Editing a helical minibinder against a Vibrio outer membrane barrel protein

A phenylalanine closes the chain of the target, an outer membrane beta-barrel domain protein from the Vibrio harveyi group, and its ring marks one end of the binding site. From there the site runs across strands rich in aromatic residues, valines and glycines to loops at the other end. The binder was a 63-residue miniprotein that faced this surface with two helices.

Target sequence: MLSKGTSEVGVQGNLDFDYADDYLFNFNGSYGFFVEDNWEIGGKLNMSLSDNVEQYQLGAFTEYNFSTGSQWVPYVGASAQYAYGEAWNNDASGFNFQMAGGIKYFIHPQVALSAEVNYSKATDDIYANGEGKAQDDKTQILFGTRFYF

Starting binder: DEKIRNVKETRENPKIQLSIVEEMYEEAKKNGESEKIIKVLEFLIMHFTMEIVLLSIALIHLQ

Predicted structure:
Amino acid sequence: MLSKGTSEVGVQGNLDFDYADDYLFNFNGSYGFFVEDNWEIGGKLNMSLSDNVEQYQLGAFTEYNFSTGSQWVPYVGASAQYAYGEAWNNDASGFNFQMAGGIKYFIHPQVALSAEVNYSKATDDIYANGEGKAQDDKTQILFGTRFYF
Amino acid sequence: DEKIRNVKETRENPKIQLSIVEEMYEEAKKNGESEKIIKVLEFLIMHFTMEIVLLSIALIHLQ
């Protein structure tokens, strides 16, 4: 159901056990609308949570789907968000930009599973690597579900 | 009315999945499972909760 006029709700995320000797929950929620067949725009919210980290991002996204006539649908996307959060008693904020590529697998005409790789680049060092060092970019793999109506 | 029915029907699966994972989480805590298993179950609880919340918001918007 990737046709003009369709709405999408999506939730995707991962769990990173190797985040600065801690874990990190990453969640992304989205609500989008197909402005043309295969072309979606919408809003998204990202949450990153651990014992020491609480970060939120709110922004807009666009996504283009490559309909194949099968249950497998590759896609690409881009987004921009404002990020705010706390890590180890320090506040951080900035803008974040993402580019993404992934694939959807429709298990029902209205429900797809998704796997996505994305690259984020921010205006400030809002991310940390597995060694706990601050950085302004991150690559991550997200898994989730997309609901169409 | 069709979109409303579709959202209500689609939201049922995440509700079932959340119930199952919540039972798994309580069983895992009772049995003293590893911290990694507990964290995975917590992640899944949050994931399915978000699905239900966002689909509920969509339902309100459609009504």

All structures and binding changes described here were computed, and none was measured in the lab.

At the start, the binder's first helix lay against target Q110, F147 and F149. Its second helix spanned the site, from target F17 and Y23 in the loops, over F25, F27, V11 and V9, to Y31 and F149. Each trial edited the working design, meaning the best binder up to that point. Edits always refer to binder positions.

Trial 1 made E22K/H47K, and as a pair these edits appeared to favor predicted binding. Binder H47, on the second helix, had rested against target V11 and Q12. The lysine instead lay on target G144 and hydrogen-bonded to T145, while binder E51 gave up its own bond to T145 and M46 left target F25. A long, flexible side chain can cross a glycine to reach a hydroxyl, which may explain the gain. Position 22 had no steady contact in either form, but its share was not tested separately. Both edits entered the working design.

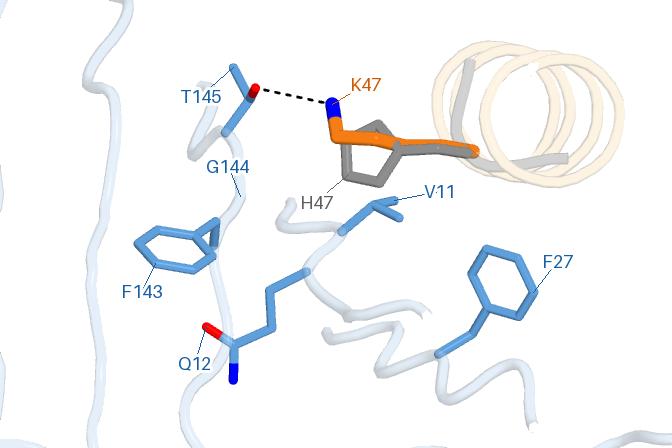
H47K near target V11, Q12, G144 and T145, with the old side chain in gray, the new one in orange and target residues in blue. Each close-up shows one of several predicted models, with close polar atoms joined by dashes; some don't hold up in repeat predictions, and the text doesn't count them.

In trial 2, binding under E42M was predicted to be preserved. Binder E42 lay against target F25, and methionine did the same. The ring probably met the hydrocarbon stem that both side chains share, so removing the charge brought no evident benefit. The working design kept E42.

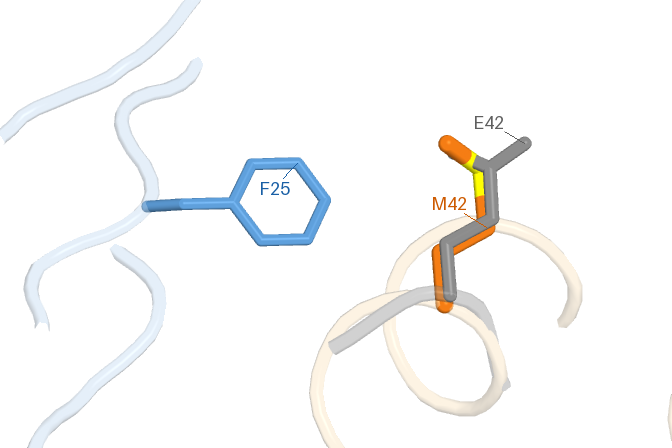
E42M beside target F25.

For trial 3, the modeled complex suggested that E42L/E51Q greatly loosened binding. Binder L42 still met target F25, and Q51 still met V11 and F147. The losses came elsewhere, in the hydrogen bonds from binder K39 to target Y23 and from binder K47 to target T145, although M46 regained F25. The charge of E51 may have helped position K47 one helical turn away, but the branched leucine could also have been responsible. Neither edit was kept.

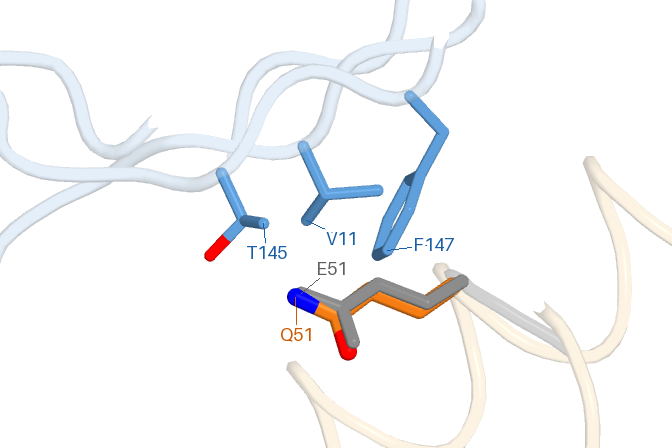
E51Q with target V11, T145 and F147.

In trial 4, M50F/A58Q appeared to impair modeled binding. Binder F50 kept the methionine's contacts with target V11 and F27 and extended to target G29 and M47. Binder A58 had sat against target Y31 and F149, whereas glutamine only grazed them, and binder K3 and L62 both came off F149. A longer polar side chain may have fitted poorly by those rings, outweighing any benefit at position 50. The pair was dropped.

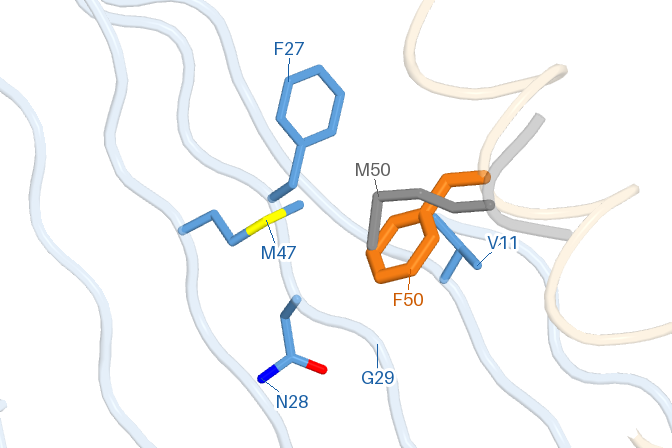
M50F among target V11, F27, G29 and M47.

Trial 5 made K39Q/L62H, which together appeared to strongly disfavor predicted binding. Binder K39 had lain against target F17, Y23 and F25 and hydrogen-bonded to Y23, while L62 had covered target F149 at the opposite end of the site. The variant could not be placed reliably, so its contacts were unknown. Both edits reduced the hydrocarbon offered to aromatic rings, a plausible cost at either end. The working design stayed as it was.

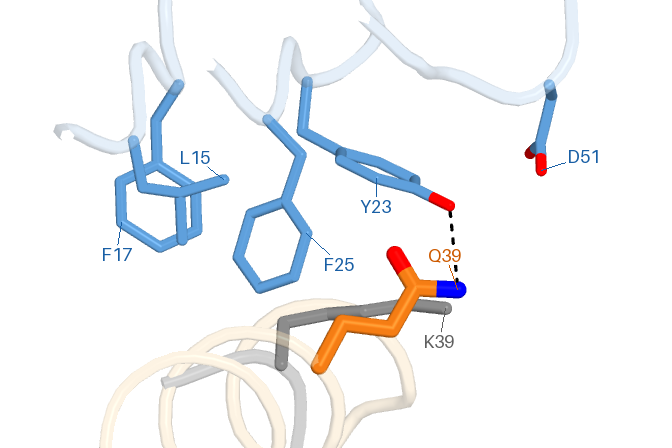
K39Q with target L15, F17, Y23 and F25.

In trial 6, binding under F43V/A58V was predicted to be severely impaired. Binder F43 had spread over target G13, N14, L15, F25 and F27, and A58 had fitted against Y31 and F149. No trustworthy binding arrangement emerged for the variant. A glycine leaves a hollow on a sheet that a neighboring ring can fill, and valine was probably too short to do so at G13. The added bulk at position 58 may also have mattered. Both edits were discarded.

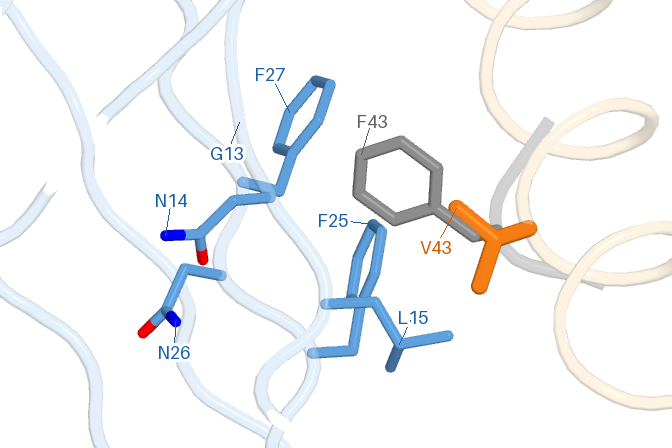
F43V over target G13, N14, L15, F25 and F27.

For trial 7, the modeling suggested that N6D/L54H loosened binding sharply. Binder N6 had touched target Q110, and L54 had sat on V9 and G29. The variant's position on the target was too uncertain to read contacts from. A polar ring seems a poor replacement for leucine on that nonpolar patch, though the new negative charge at position 6 could not be excluded as a cause. Neither edit went forward.

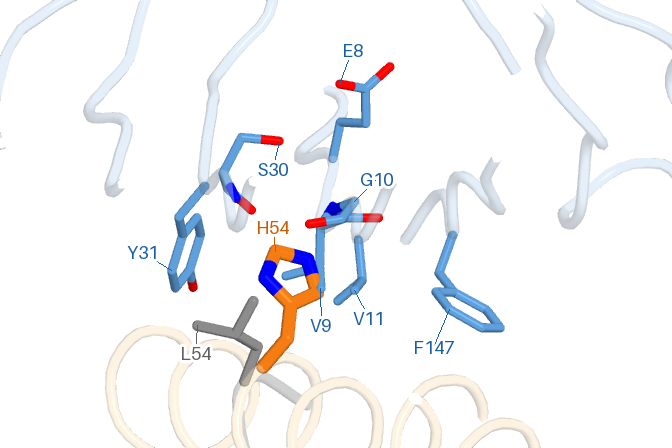
L54H, with the variant laid onto the earlier design's pose, near target V9, G10, V11 and S30.

In trial 8, M46I/H61Q appeared to have no effect on predicted binding. Binder M46 had touched target F27, and isoleucine reached both F25 and F27. Near the end of the helix, H61 had only brushed target Y31, while glutamine hydrogen-bonded to it. Extra contacts therefore did not guarantee a gain, perhaps because these lay at the margins of the interface. The working design was unchanged.

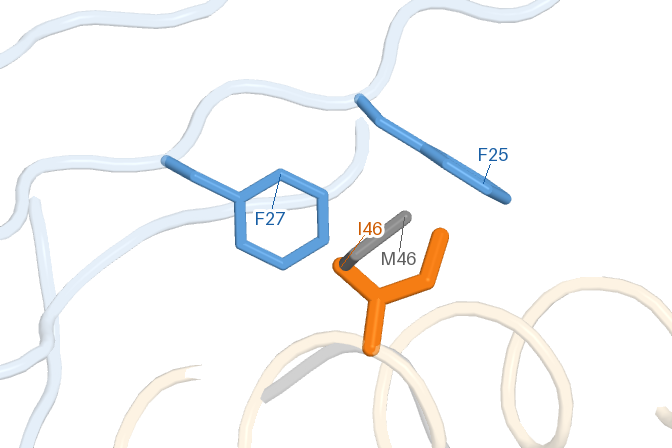
M46I beside target F25 and F27.

Trial 9 combined K39I/F43V, and the pair appeared to weigh heavily against predicted binding. The original binder side chains had jointly covered target G13, N14, L15 and the aromatic cluster of F17, Y23, F25 and F27. Their replacements gave no dependable model of the complex. Short, branched residues probably lacked the reach for this surface and are also less suited to helices. This echoed trials 5 and 6, although neither position had been edited alone. The edits were set aside.

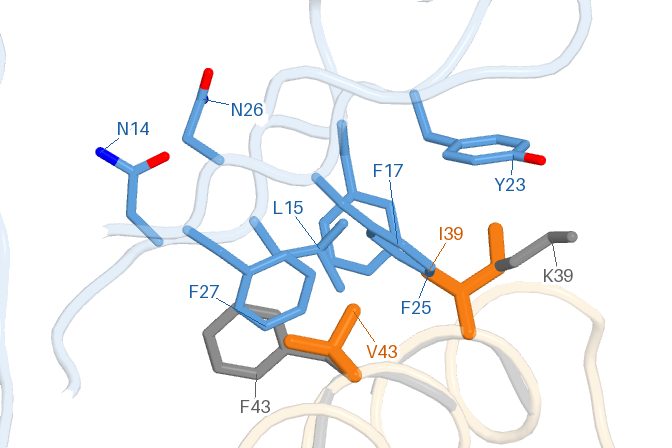
K39I/F43V, with the variant laid onto the earlier design's pose, near target L15, F17, Y23, F25 and F27.

In trial 10, binding under P14V was predicted to improve. Binder P14, in the first helix, no longer had a steady target contact in the working design, whereas valine packed against target F147. Binder I57 also settled onto target Y31, while K3 lost its hydrogen bond to the G5 backbone. The gain could have come from the new nonpolar contact or from removing proline's constraint on the helix. P14V joined the working design.

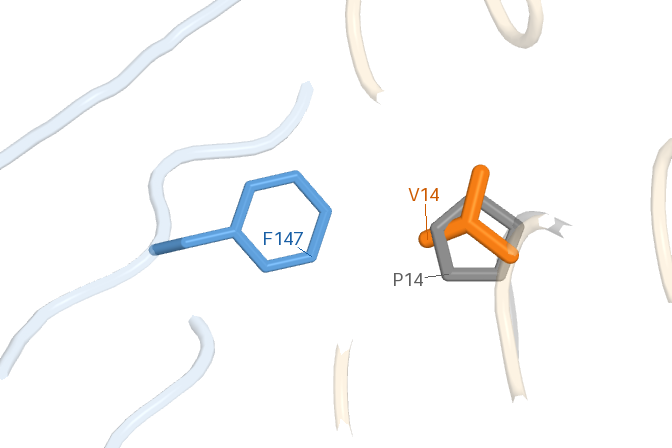
P14V beside target F147.

For trial 11, the modeled complex suggested that K3R/V40T did not change binding. Binder K3 had rested on target F149, and arginine only skimmed G5, S7 and F149. Binder V40 had rested on target F17, and threonine made glancing contact with L15 and F17. These outlying positions seemed to tolerate conservative changes even when their contacts thinned. Neither edit was adopted.

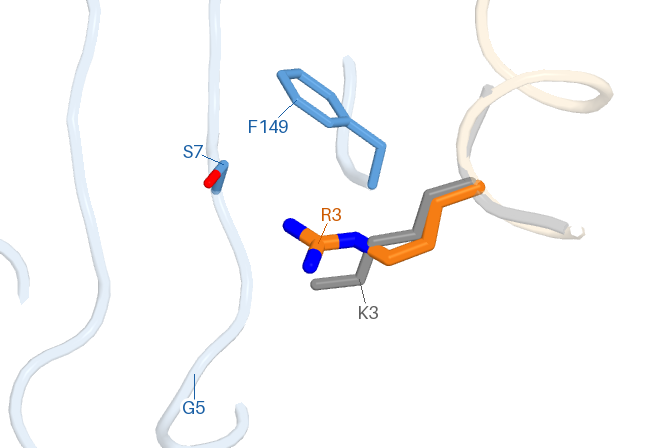
K3R near target G5, S7 and F149.

In trial 12, T10W/L54Q appeared to impair modeled binding greatly. Binder T10 had touched target F147, but tryptophan lay on I107, H108 and V111 instead, and binder V7 and V14 lost target F149 and F147, respectively. Binder Q54 kept target V9, left G29 and hydrogen-bonded to the backbone of G10 and S30. The large ring may have displaced the first helix, and the new bonds may not have repaid the cost of burying an amide. The pair was dropped.

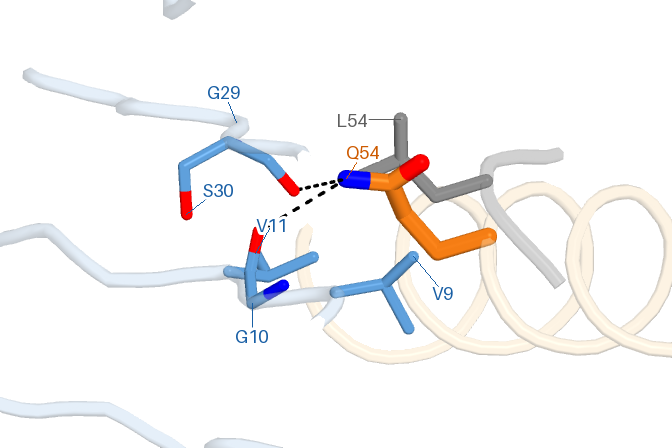
L54Q with target V9, G10, G29 and S30.

Trial 13 made E42R/L62D, which as a pair appeared strongly unfavorable to predicted binding. Binder R42 stayed on target F25, like every residue tried there. Aspartate at position 62 lost the leucine's hold on target F149, and binder L55 shifted from F147 to F149. A short, charged side chain is a poor cover for a phenyl ring, making L62D the likelier cause, though it was not isolated. The working design kept both original residues.

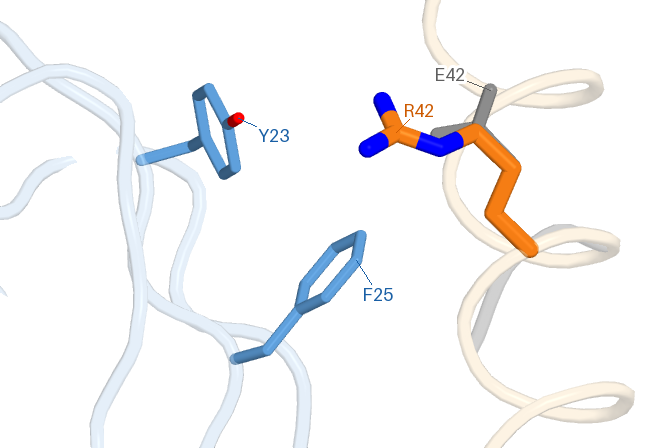
E42R near target Y23 and F25.

In trial 14, binding under M50I/L54I was predicted to be much weaker. Binder I50 retained target V11 and F27, but I54 touched only V9 and no longer G29. Further contacts fell away, between binder F43 and target L15, L55 and V9, and I57 and Y31. Both replacements were hydrophobic, so shape was the probable problem: isoleucine branches next to the backbone and may have kept the helix from seating closely. Neither edit was retained.

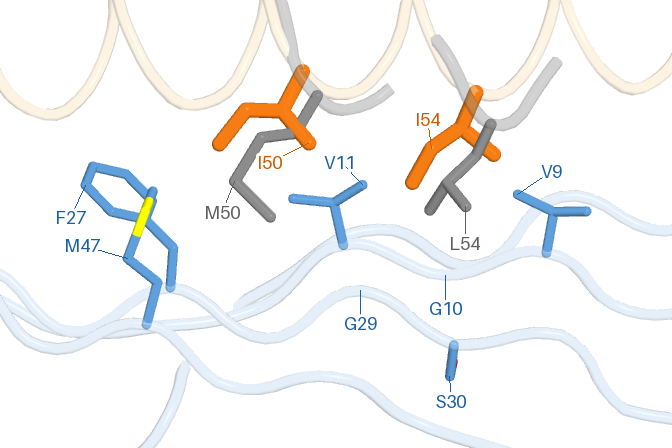
M50I/L54I over target V9, V11, F27 and G29.

For trial 15, the modeled complex suggested that N6Y/F48L tightened binding. Binder N6 had touched only target Q110. Tyrosine kept that contact, hydrogen-bonded to the Q110 backbone and reached target Y148 and F149, a sensible use of a ring with a polar tip. Binder K3 recovered its bond to the target G5 backbone, while V14 left F147. Position 48 had no steady target contact before or after, so the contacts pointed to N6Y without ruling out an indirect effect of F48L. Both edits entered the working design.

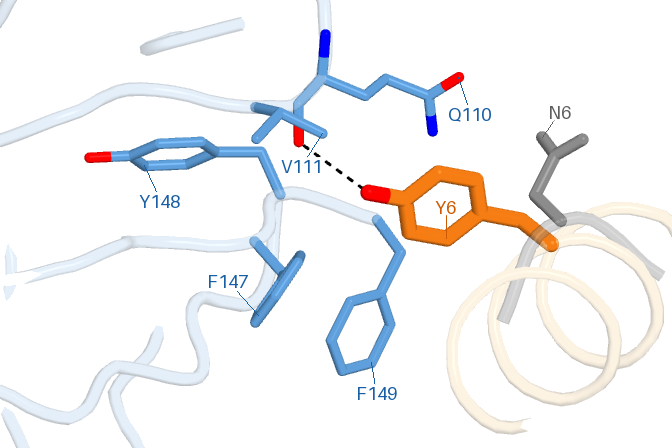
N6Y with target Q110, Y148 and F149.

In trial 16, T10I/A58V appeared to impair predicted binding severely. Binder I10 stayed on target F147, but V58 kept only F149 and lost the alanine's contact with Y31. Binder M50 also left target M47, L54 left target G29, and K3 lost its bond to target G5. As with the earlier enlargements at position 58, extra bulk may have propped the helix away from the sheet, though the isoleucine might have contributed. Both edits were discarded.

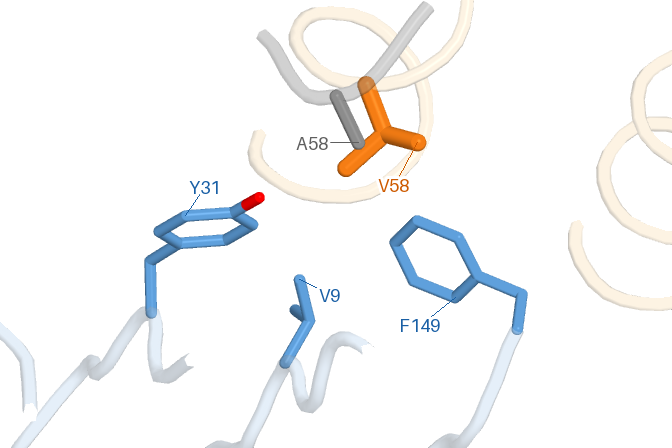
A58V among target V9, Y31 and F149.

Trial 17 made K47Y/M50F, and taken together they appeared binding-neutral in the prediction. Binder Y47 kept the lysine's hydrogen bond to target T145, added bonds to the backbone of V11 and T145, and exchanged G144 for Q12. Binder F50 added target G29 and L45 to the methionine's contacts with target V11, F27 and M47. There was evidently room for both rings, but the contacts did not explain why no gain followed. The working design stood.

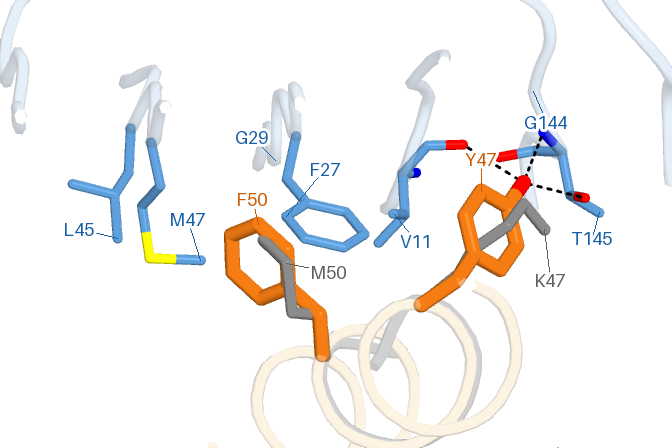
K47Y/M50F with target V11, F27, G29, L45, M47 and T145.

In trial 18, binding under K47F/I57N was predicted to be greatly impaired. Binder K47 had lain on target V11 and G144 and bonded to T145, and I57 had packed against target Y31. The variant had no reliable placement on the target. Phenylalanine lacks the hydrogen-bonding tip of lysine or tyrosine, and asparagine offers an aromatic ring little nonpolar surface, so either edit could have been costly. Neither was kept.

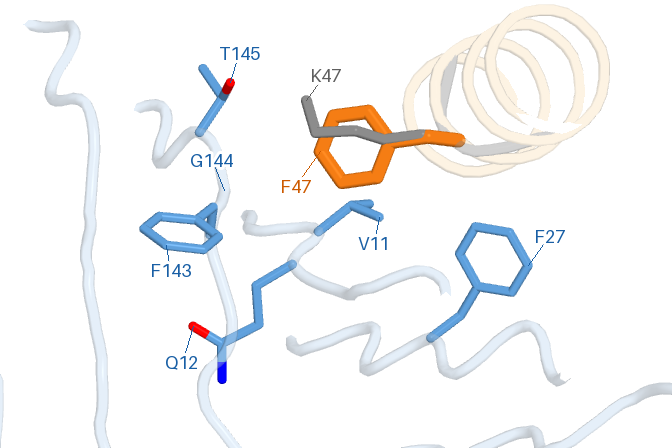
K47F, with the variant laid onto the earlier design's pose, near target V11, G144 and T145.

For trial 19, the modeled complex suggested that K47Y alone left binding unchanged. The tyrosine covered target V11 and G144 as lysine had, added Q12, and hydrogen-bonded to the T145 side chain and the backbone of V11 and T145. Reach and a polar tip thus seemed more important than charge here. Comparison with trial 17 also implied that M50F was roughly neutral, at least beside Y47. The working design kept K47.

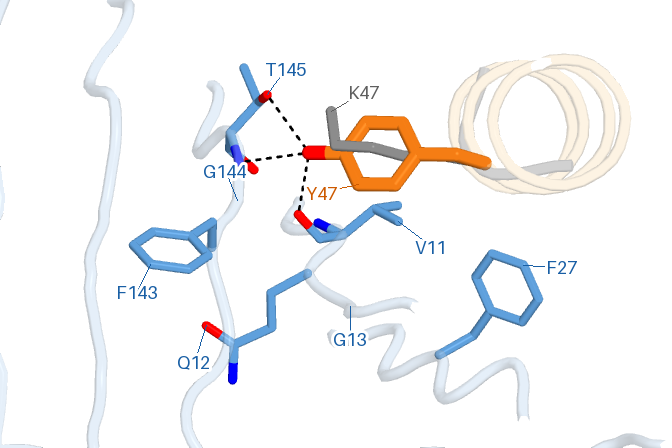
K47Y with target V11, Q12, G144 and T145.

The best design overall was the one from trial 15, carrying N6Y/P14V/E22K/H47K/F48L. It was predicted to bind far better than the starting binder, and its interface was modeled with confidence.

Final binder: DEKIRYVKETRENVKIQLSIVKEMYEEAKKNGESEKIIKVLEFLIMKLTMEIVLLSIALIHLQ

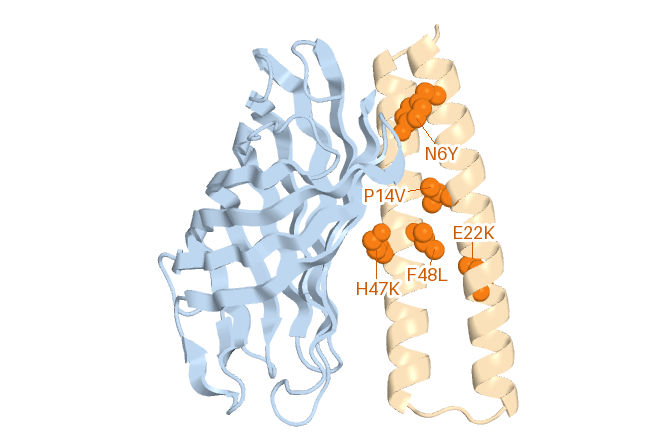
The whole final complex, with the target in pale blue, the binder in pale orange and the side chains that differ from the start as orange spheres.

For this target, the predictions favor a helix that lies close to the sheet and presents well-shaped nonpolar side chains. On the binder, that means phenylalanine at 43 over target G13, L15 and F27, methionine or phenylalanine at 50 over V11 and F27, and leucine at 54 over V9 and G29. It also means a small alanine at 58 against target Y31 and F149, flanked by hydrophobic residues at 57 and 62.

The favored polar groups come on long side chains: lysine or tyrosine at binder position 47 for target T145, tyrosine at 6 for Q110, Y148 and F149, and lysine at 39 along the rings of F17, Y23 and F25. Glutamate is the safer choice at 51, and valine is preferred to proline at 14. Binder positions 3, 40, 46 and 61 accepted the changes tried, as did 42 with methionine.

The predictions argue against shrinking binder position 43, enlarging 10 or 58, placing isoleucine at both 50 and 54, or making 54, 57 or 62 polar. These warnings rest on paired edits, so the blame assigned to any one position remains an inference.